# Shaping a minibinder for a Sphingomonas LprI-like protein

This site poses the problem of gripping a chemically mixed surface, where small alanines and serines lie alongside aromatic rings, aliphatic side chains and scattered charges. The target is a lysozyme inhibitor LprI-like N-terminal domain-containing protein from Sphingomonas, and the binder is a helical minibinder of 66 residues. All structures and effects on binding here are computed estimates, presumably reasonable but never measured.

Target sequence: MRRVILIAGALSAAPAAAQSASDYRAADTQLNAAYRTVMARMQQIDRGTKPSDLPAPERSGPTYAQALLASQRAWLAYRDANCRAFSYEYRGGSAQGLSNRVCLTRVTRARTAELRQMQSIFAPK

Starting binder: SRSKRALDDIMSLAEKKAENGGVTIEEFRKVLEKHGFEVSDSYLEQIQKAMTTDAEAFLNLILSLS

A script chooses the mutations and applies each set to the running best. Residues belong to the binder unless marked as the target's.

## Trial 1: Ile10Val + Val23Leu + Leu59Phe + Leu63Glu

Ile10 sits in helix 1, Val23 in a loop, and Leu59 and Leu63 in helix 4. The starting design has no reliable placement from which to read contacts. With these mutations, the binder is expected to bind far more tightly, and it becomes the running best.

Phe59 nestles against target Tyr90, Leu98, Ser99 and Val102. Glu63 hydrogen-bonds to target Tyr90, though near the like charge of target Glu89, while Val10 and Leu23 only graze the surface. Burying the aromatic ring plausibly drives the gain, but no mutation is isolated.

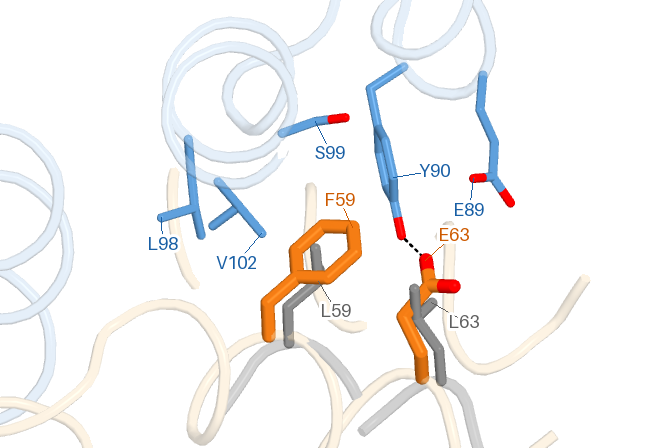
Leu59Phe + Leu63Glu beside target Glu89, Tyr90, Leu98 and Val102, with old side chains gray, new ones orange and target residues blue. Only one of the repeated predictions is pictured each time, with dashes for its possible hydrogen bonds; only those that persist from model to model count as bonds in the text.

## Trial 2: Met11Leu + Ala14Ile + Met51Lys

In helix 1, Met11 rests on target Ser94, Ala95 and Leu98, and Ala14 on target Ala13. Met51 in helix 3 covers target Ser12 and Ala13. This set is predicted to fall far below the running best. No dependable pose remains, perhaps because branching and a new charge disturb close packing.

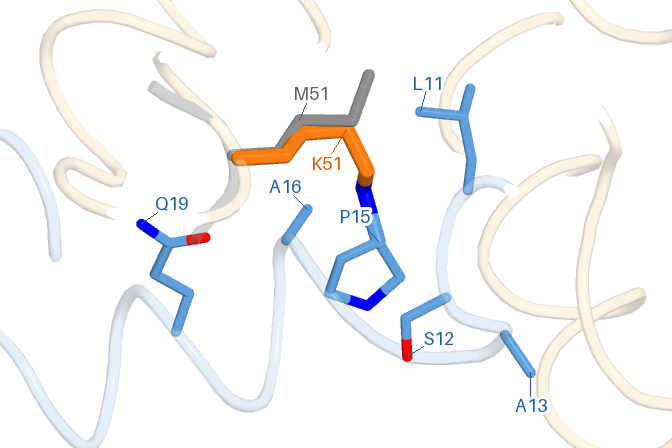
Met51Lys near target Ser12, Ala13 and Ala16.

## Trial 3: Met11Ala + Glu26Tyr

Met11 meets target Ser94, Ala95 and Leu98, whereas Glu26 in helix 2 has no lasting contact. For predicted binding, the pair is highly detrimental. The binder's placement becomes uncertain, and lost methionine packing is the likelier cause.

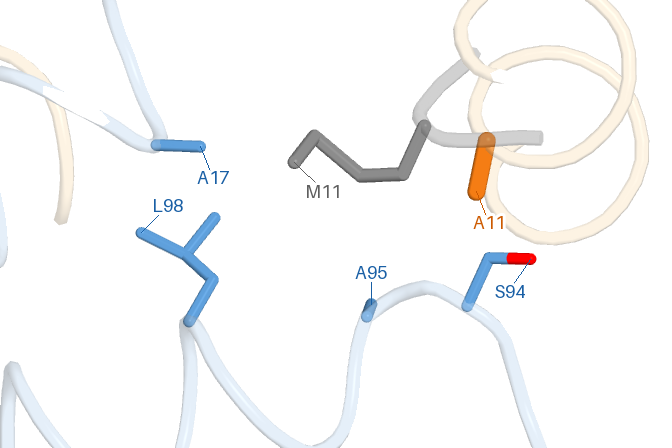
Met11Ala overlaid on the earlier pose, with target Ser94, Ala95 and Leu98.

## Trial 4: Asp8Asn + Phe37Leu

Asp8 in helix 1 lies against target Gly93 and hydrogen-bonds to the backbone of target Ser94 and Ala95. Loop residue Phe37 has no regular target partner. In the modelling, the pair appears to boost binding, and both mutations carry forward.

Asn8 keeps the same contacts, Leu37 stays off the target, and binder Ala14 gains packing against target Ala14. A neutral amide may be cheaper to bury than a carboxylate, although Leu37 could act through the fold.

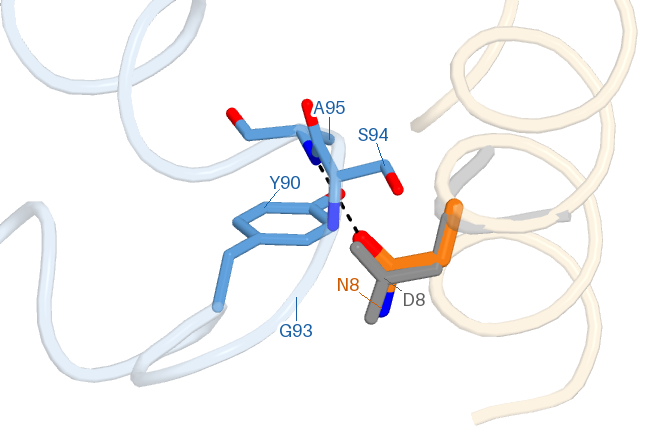
Asp8Asn beside target Gly93, Ser94 and Ala95.

## Trial 5: Ala14Ser + Met51Gln + Thr52Asn

Ala14 contacts target Ser12, Ala13 and Ala14. Met51 covers target Ser12 and Ala13 and shares a backbone hydrogen bond with target Ala16, while Thr52 skims target Leu11, Pro15 and Gln19. With these mutations, the binder is expected to bind more tightly, and all are kept.

The pose shifts. Ser14 still meets target Ala14, Gln51 keeps the backbone bond, and Asn52 remains peripheral. Met11 now reaches target Ala16, Ala18 meets target Ser12, and the Asn8 backbone bonds to target Ser94. The benefit may come from this reseating.

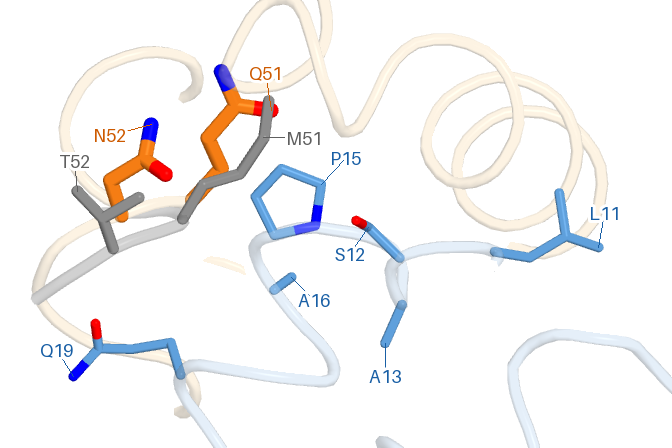
Met51Gln + Thr52Asn near target Pro15, Ala16 and Gln19.

## Trial 6: Ser12Ala + Glu63Val

Binder Ser12 in helix 1 hydrogen-bonds to target Ser94. Glu63 leans on and bonds to target Tyr90, near target Glu89. The variant is predicted to roughly match the running best, which stays in place.

Both hydrogen bonds go, as do the Lys4 salt bridge to target Glu89 and the bond from the Asn8 backbone to target Ser94. Relief of charge repulsion may offset these losses, or the bonds may be worth little.

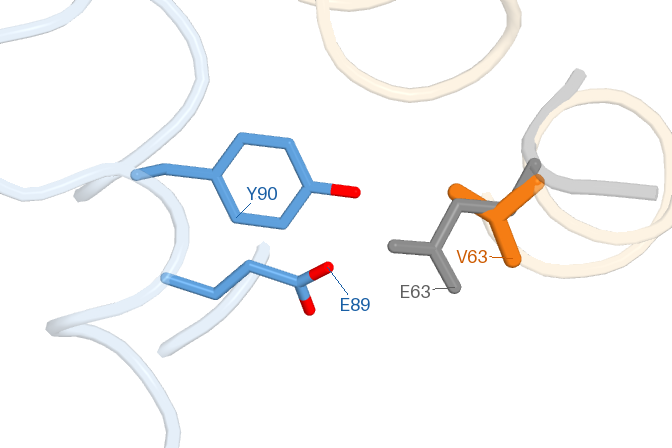
Glu63Val beside target Glu89 and Tyr90.

## Trial 7: Lys4Arg + Asn8Leu + Asn52Ile

Lys4 in helix 1 pairs with target Glu89 and lies along target Tyr90. Asn8 bonds to target Ser94 and Ala95, and Asn52 brushes target Pro15 and Gln19. For computed binding, the set is strongly detrimental. No credible complex emerges, possibly because leucine's side chain cannot hydrogen-bond to the target backbone.

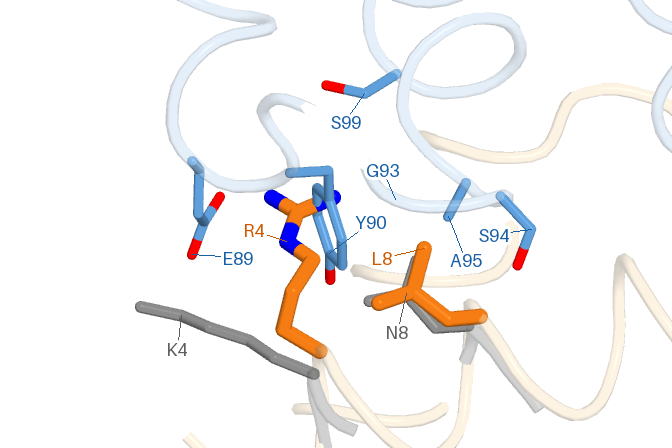
Lys4Arg + Asn8Leu overlaid on the earlier pose, with target Glu89, Ser94 and Ala95.

## Trial 8: Gly22Arg + Glu56Phe

Loop residue Gly22 grazes target Pro15, and Glu56 in helix 4 rests on target Val102. In the prediction, the pair appears to compromise binding severely. The pose is unresolved, and either bulky replacement might crowd the interface.

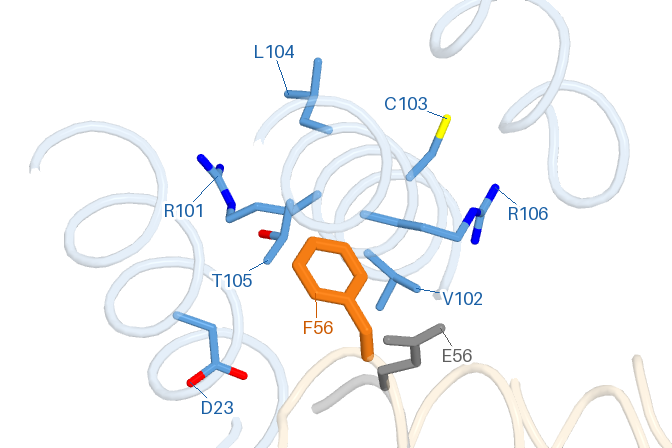
Glu56Phe overlaid on the earlier pose, with target Asp23, Val102 and Arg106.

## Trial 9: Lys4Asp + Glu19Tyr

Lys4 forms the salt bridge to target Glu89, while Glu19 in helix 1 just reaches target Ser12. With this pair, the binder is expected to bind far less tightly. It has no trustworthy placement. Aspartate could repel target Glu89, though the tyrosine may also contribute.

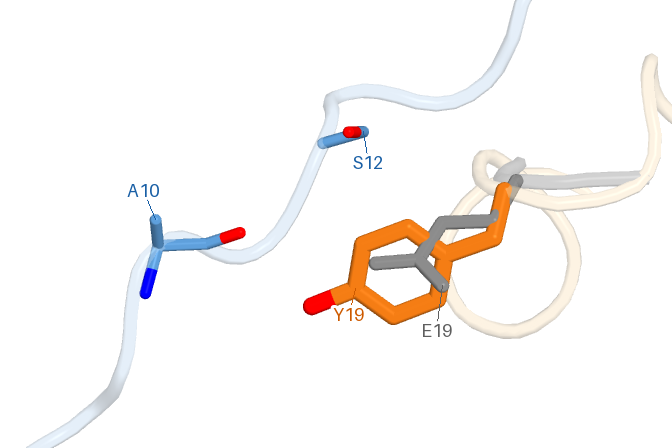
Glu19Tyr overlaid on the earlier pose, with target Ala10 and Ser12.

## Trial 10: Glu15Asp + Glu19Arg + Phe59Gln

Both helix 1 glutamates skim target Ser12, and Glu15 also target Ala14. Phe59 sits among target Phe86, Tyr90, Leu98, Ser99 and Val102. The set is predicted to underperform the running best.

Gln59 makes only glancing contact, and Ala18 and Glu63 lose packing. A new salt bridge from Glu56 to target Arg106 does not compensate, probably because a polar amide covers this largely hydrophobic patch poorly.

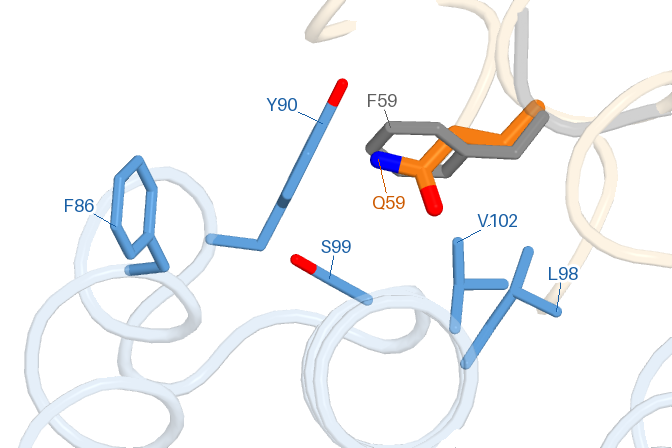
Phe59Gln among target Phe86, Tyr90, Leu98 and Val102.

## Trial 11: Lys4Arg + Phe59Ile

Lys4 pairs with target Glu89, and Phe59 fills the hydrophobic patch. For modelled binding, the pair is detrimental.

Arg4 keeps its packing without the salt bridge, while Glu56 gains one to target Arg106. Ile59 holds target Ser99 and Val102 but misses target Phe86, Tyr90 and Leu98, suggesting that ring size and shape matter beyond hydrophobicity.

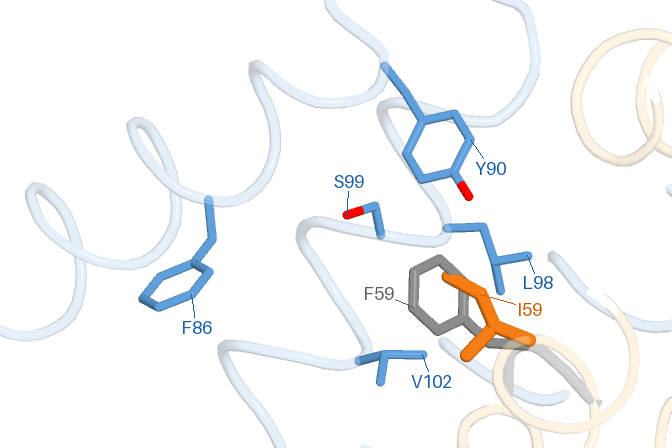
Phe59Ile among target Phe86, Tyr90, Ser99 and Val102.

## Trial 12: Gln51Arg + Ala55Glu + Phe59Tyr

Gln51 shares a backbone bond with target Ala16, and Phe59 occupies the hydrophobic patch. Ala55 in helix 4 tucks against target Gln19 and Ser20, its backbone bonding to target Asp23. As computed, the set appears to compromise binding badly. No firm pose survives. Glu55 might repel target Asp23, and the tyrosine hydroxyl may be hard to bury.

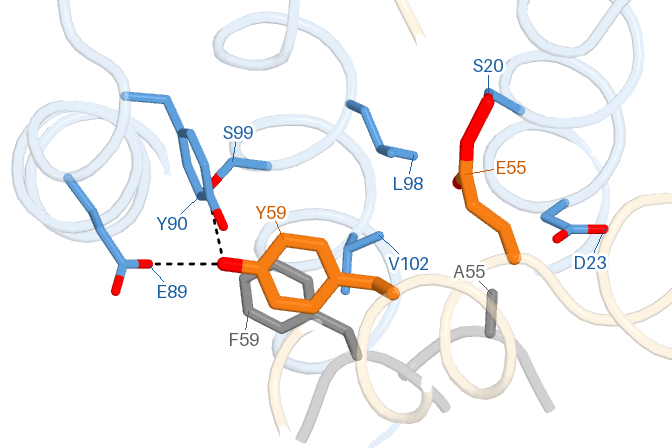
Ala55Glu + Phe59Tyr near target Ser20, Asp23, Tyr90 and Leu98.

## Trial 13: Met11Gln + Glu15Asp + Ala18Lys + Gly21Ser

Met11 spans target Ala16, Ala17, Ser94, Ala95 and Leu98. Ala18 meets target Ser12, while Glu15 and loop residue Gly21 touch the target lightly. With these mutations, binding is expected to be far weaker. The docking becomes unreliable, plausibly because glutamine brings polarity into a mostly nonpolar contact or lysine lacks room.

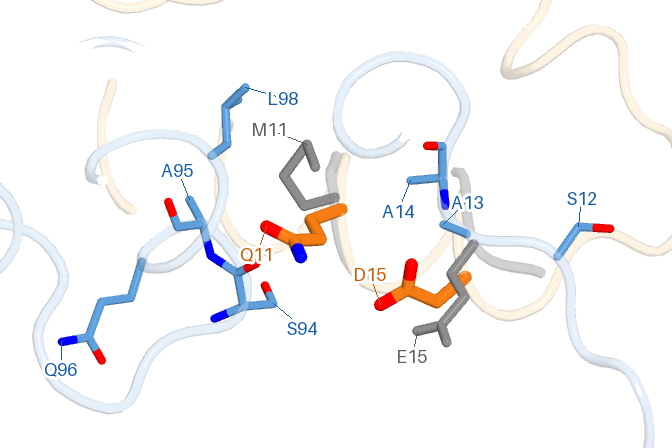
Met11Gln + Glu15Asp overlaid on the earlier pose, with target Ala14, Ala95 and Leu98.

## Trial 14: Lys4Ile + Asn8Glu + Glu19Tyr + Glu63Leu

Lys4 and Glu63 both contact target Tyr90, Asn8 bonds to target Ser94 and Ala95, and Glu19 brushes target Ser12. The set is predicted to trail the running best by far. No clear interface remains. The longer, charged Glu8 may fit the target backbone poorly, among other possible causes.

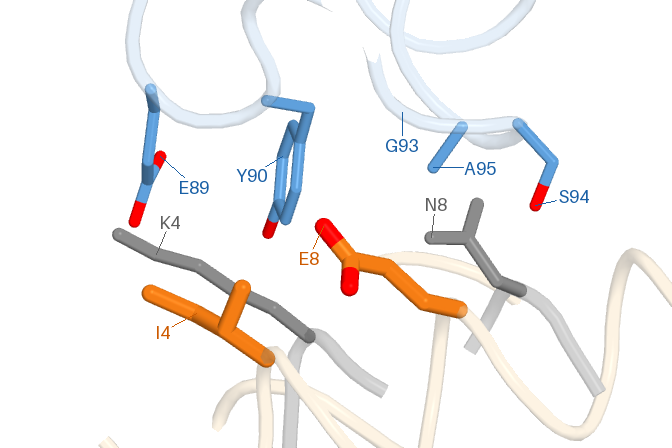
Lys4Ile + Asn8Glu near target Glu89, Tyr90 and Ser94.

## Trial 15: Ser14Arg + Asn52Gln + Asp54Gln + Phe59Ile

Ser14 rests on target Ala14, Asn52 skims target Pro15 and Gln19, loop residue Asp54 lies near target Asp23, and Phe59 fills its patch. For predicted binding, the set is very detrimental. The placement is doubtful, so losing the ring or adding a bulky arginine may outweigh any relief of repulsion.

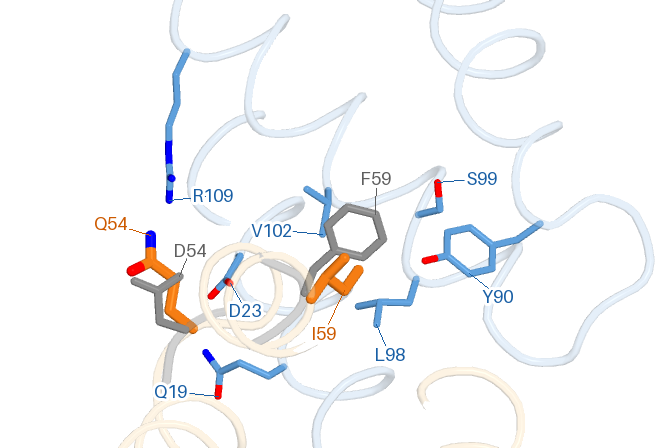
Asp54Gln + Phe59Ile overlaid on the earlier pose, with target Asp23, Tyr90 and Val102.

## Trial 16: Asn8His + Met11Val + Glu56Ile + Glu63Ala

Asn8 and Met11 hold the region around target Ser94, Glu56 meets target Val102, and Glu63 bonds to target Tyr90. In the modelling, the set appears to weaken binding greatly. No convincing pose results, perhaps because valine lacks methionine's reach and histidine cannot mimic asparagine's bonding.

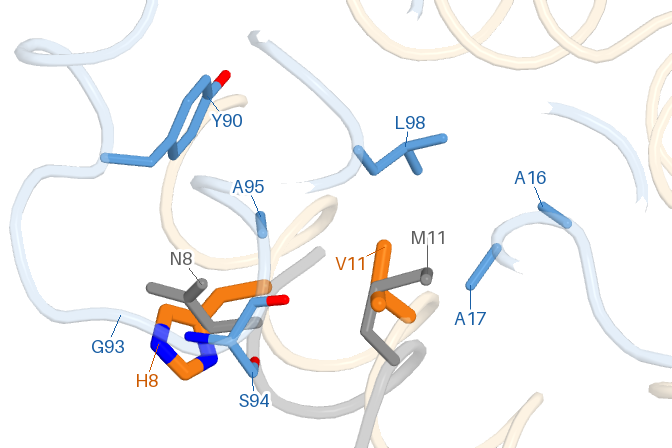
Asn8His + Met11Val near target Ala16, Ser94, Ala95 and Leu98.

## Trial 17: Leu7Val + Glu56Ile

Leu7 in helix 1 presses against target Tyr90 and Ala95, and Glu56 against target Val102. With this pair, the binder is expected to bind much less tightly. It cannot be placed reliably. Both replacements are beta-branched, which may strain their helices and spoil packing.

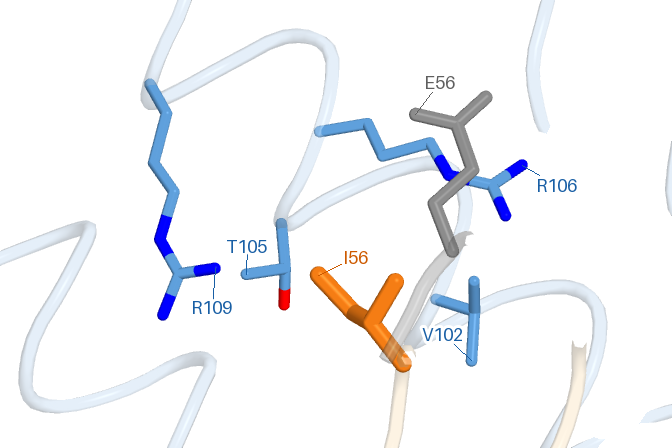
Glu56Ile near target Val102, Arg106 and Arg109.

## Trial 18: Leu7Phe + Glu15Gln + Asn52Leu + Glu56Gly

Leu7 contacts target Tyr90 and Ala95, Glu56 contacts target Val102, and Glu15 and Asn52 sit at the rim. The set is predicted to underperform the running best by a wide margin. The bound arrangement is uncertain. Phenylalanine may overfill position 7, and glycine may loosen helix 4.

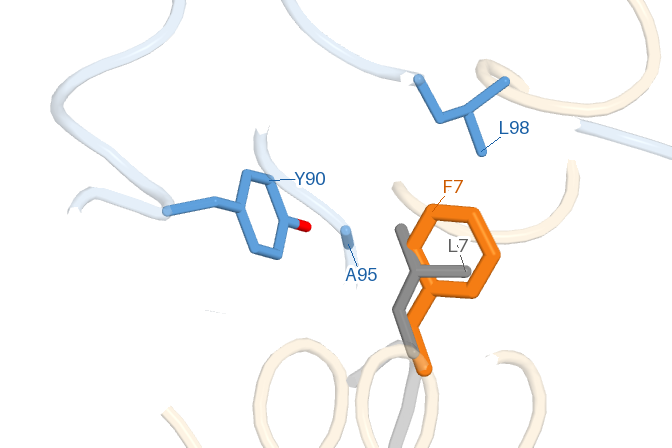
Leu7Phe overlaid on the earlier pose, with target Tyr90, Ala95 and Leu98.

## The overall best design

The trial 5 design is the overall best, with a confidently modelled interface and far better predicted binding than the start. It carries Asp8Asn + Ile10Val + Ala14Ser + Val23Leu + Phe37Leu + Met51Gln + Thr52Asn + Leu59Phe + Leu63Glu.

Final binder: SRSKRALNDVMSLSEKKAENGGLTIEEFRKVLEKHGLEVSDSYLEQIQKAQNTDAEAFFNLIESLS

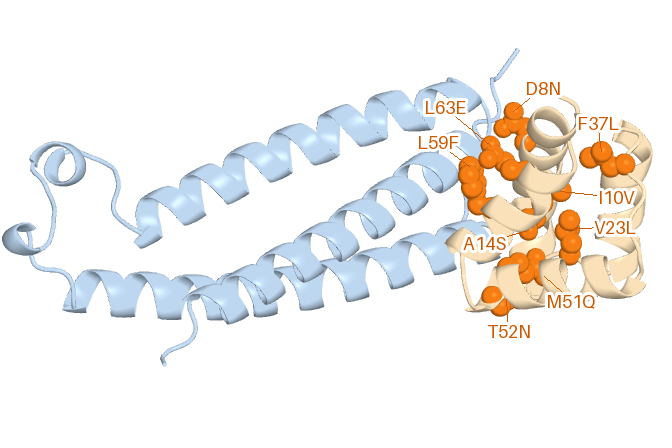
The final complex, with the target pale blue, the binder pale orange and side chains that differ from the start as orange spheres.

## What this target wants

No mutation is tested alone, so these preferences are inferences. The predictions favor a hydrophobic center built from helices 1 and 4: phenylalanine at 59 against target Phe86, Tyr90, Leu98 and Val102, a long, flexible methionine at 11 between target Ala16 and Leu98, and Leu7 and Phe58 alongside.

Around it, they favor asparagine at 8 for the backbone of target Ser94 and Ala95, lysine at 4, glutamate at 56, and small residues at 14, 18 and 55. Positions 51, 53 and 55 add backbone hydrogen bonds. The bonds from binder Ser12 and Glu63, and even the Lys4 salt bridge, look negotiable.

The predictions disfavor sets that replace Phe59, Met11 or Leu7, put leucine, glutamate or histidine at 8, or add bulk and charge where small residues approach the target.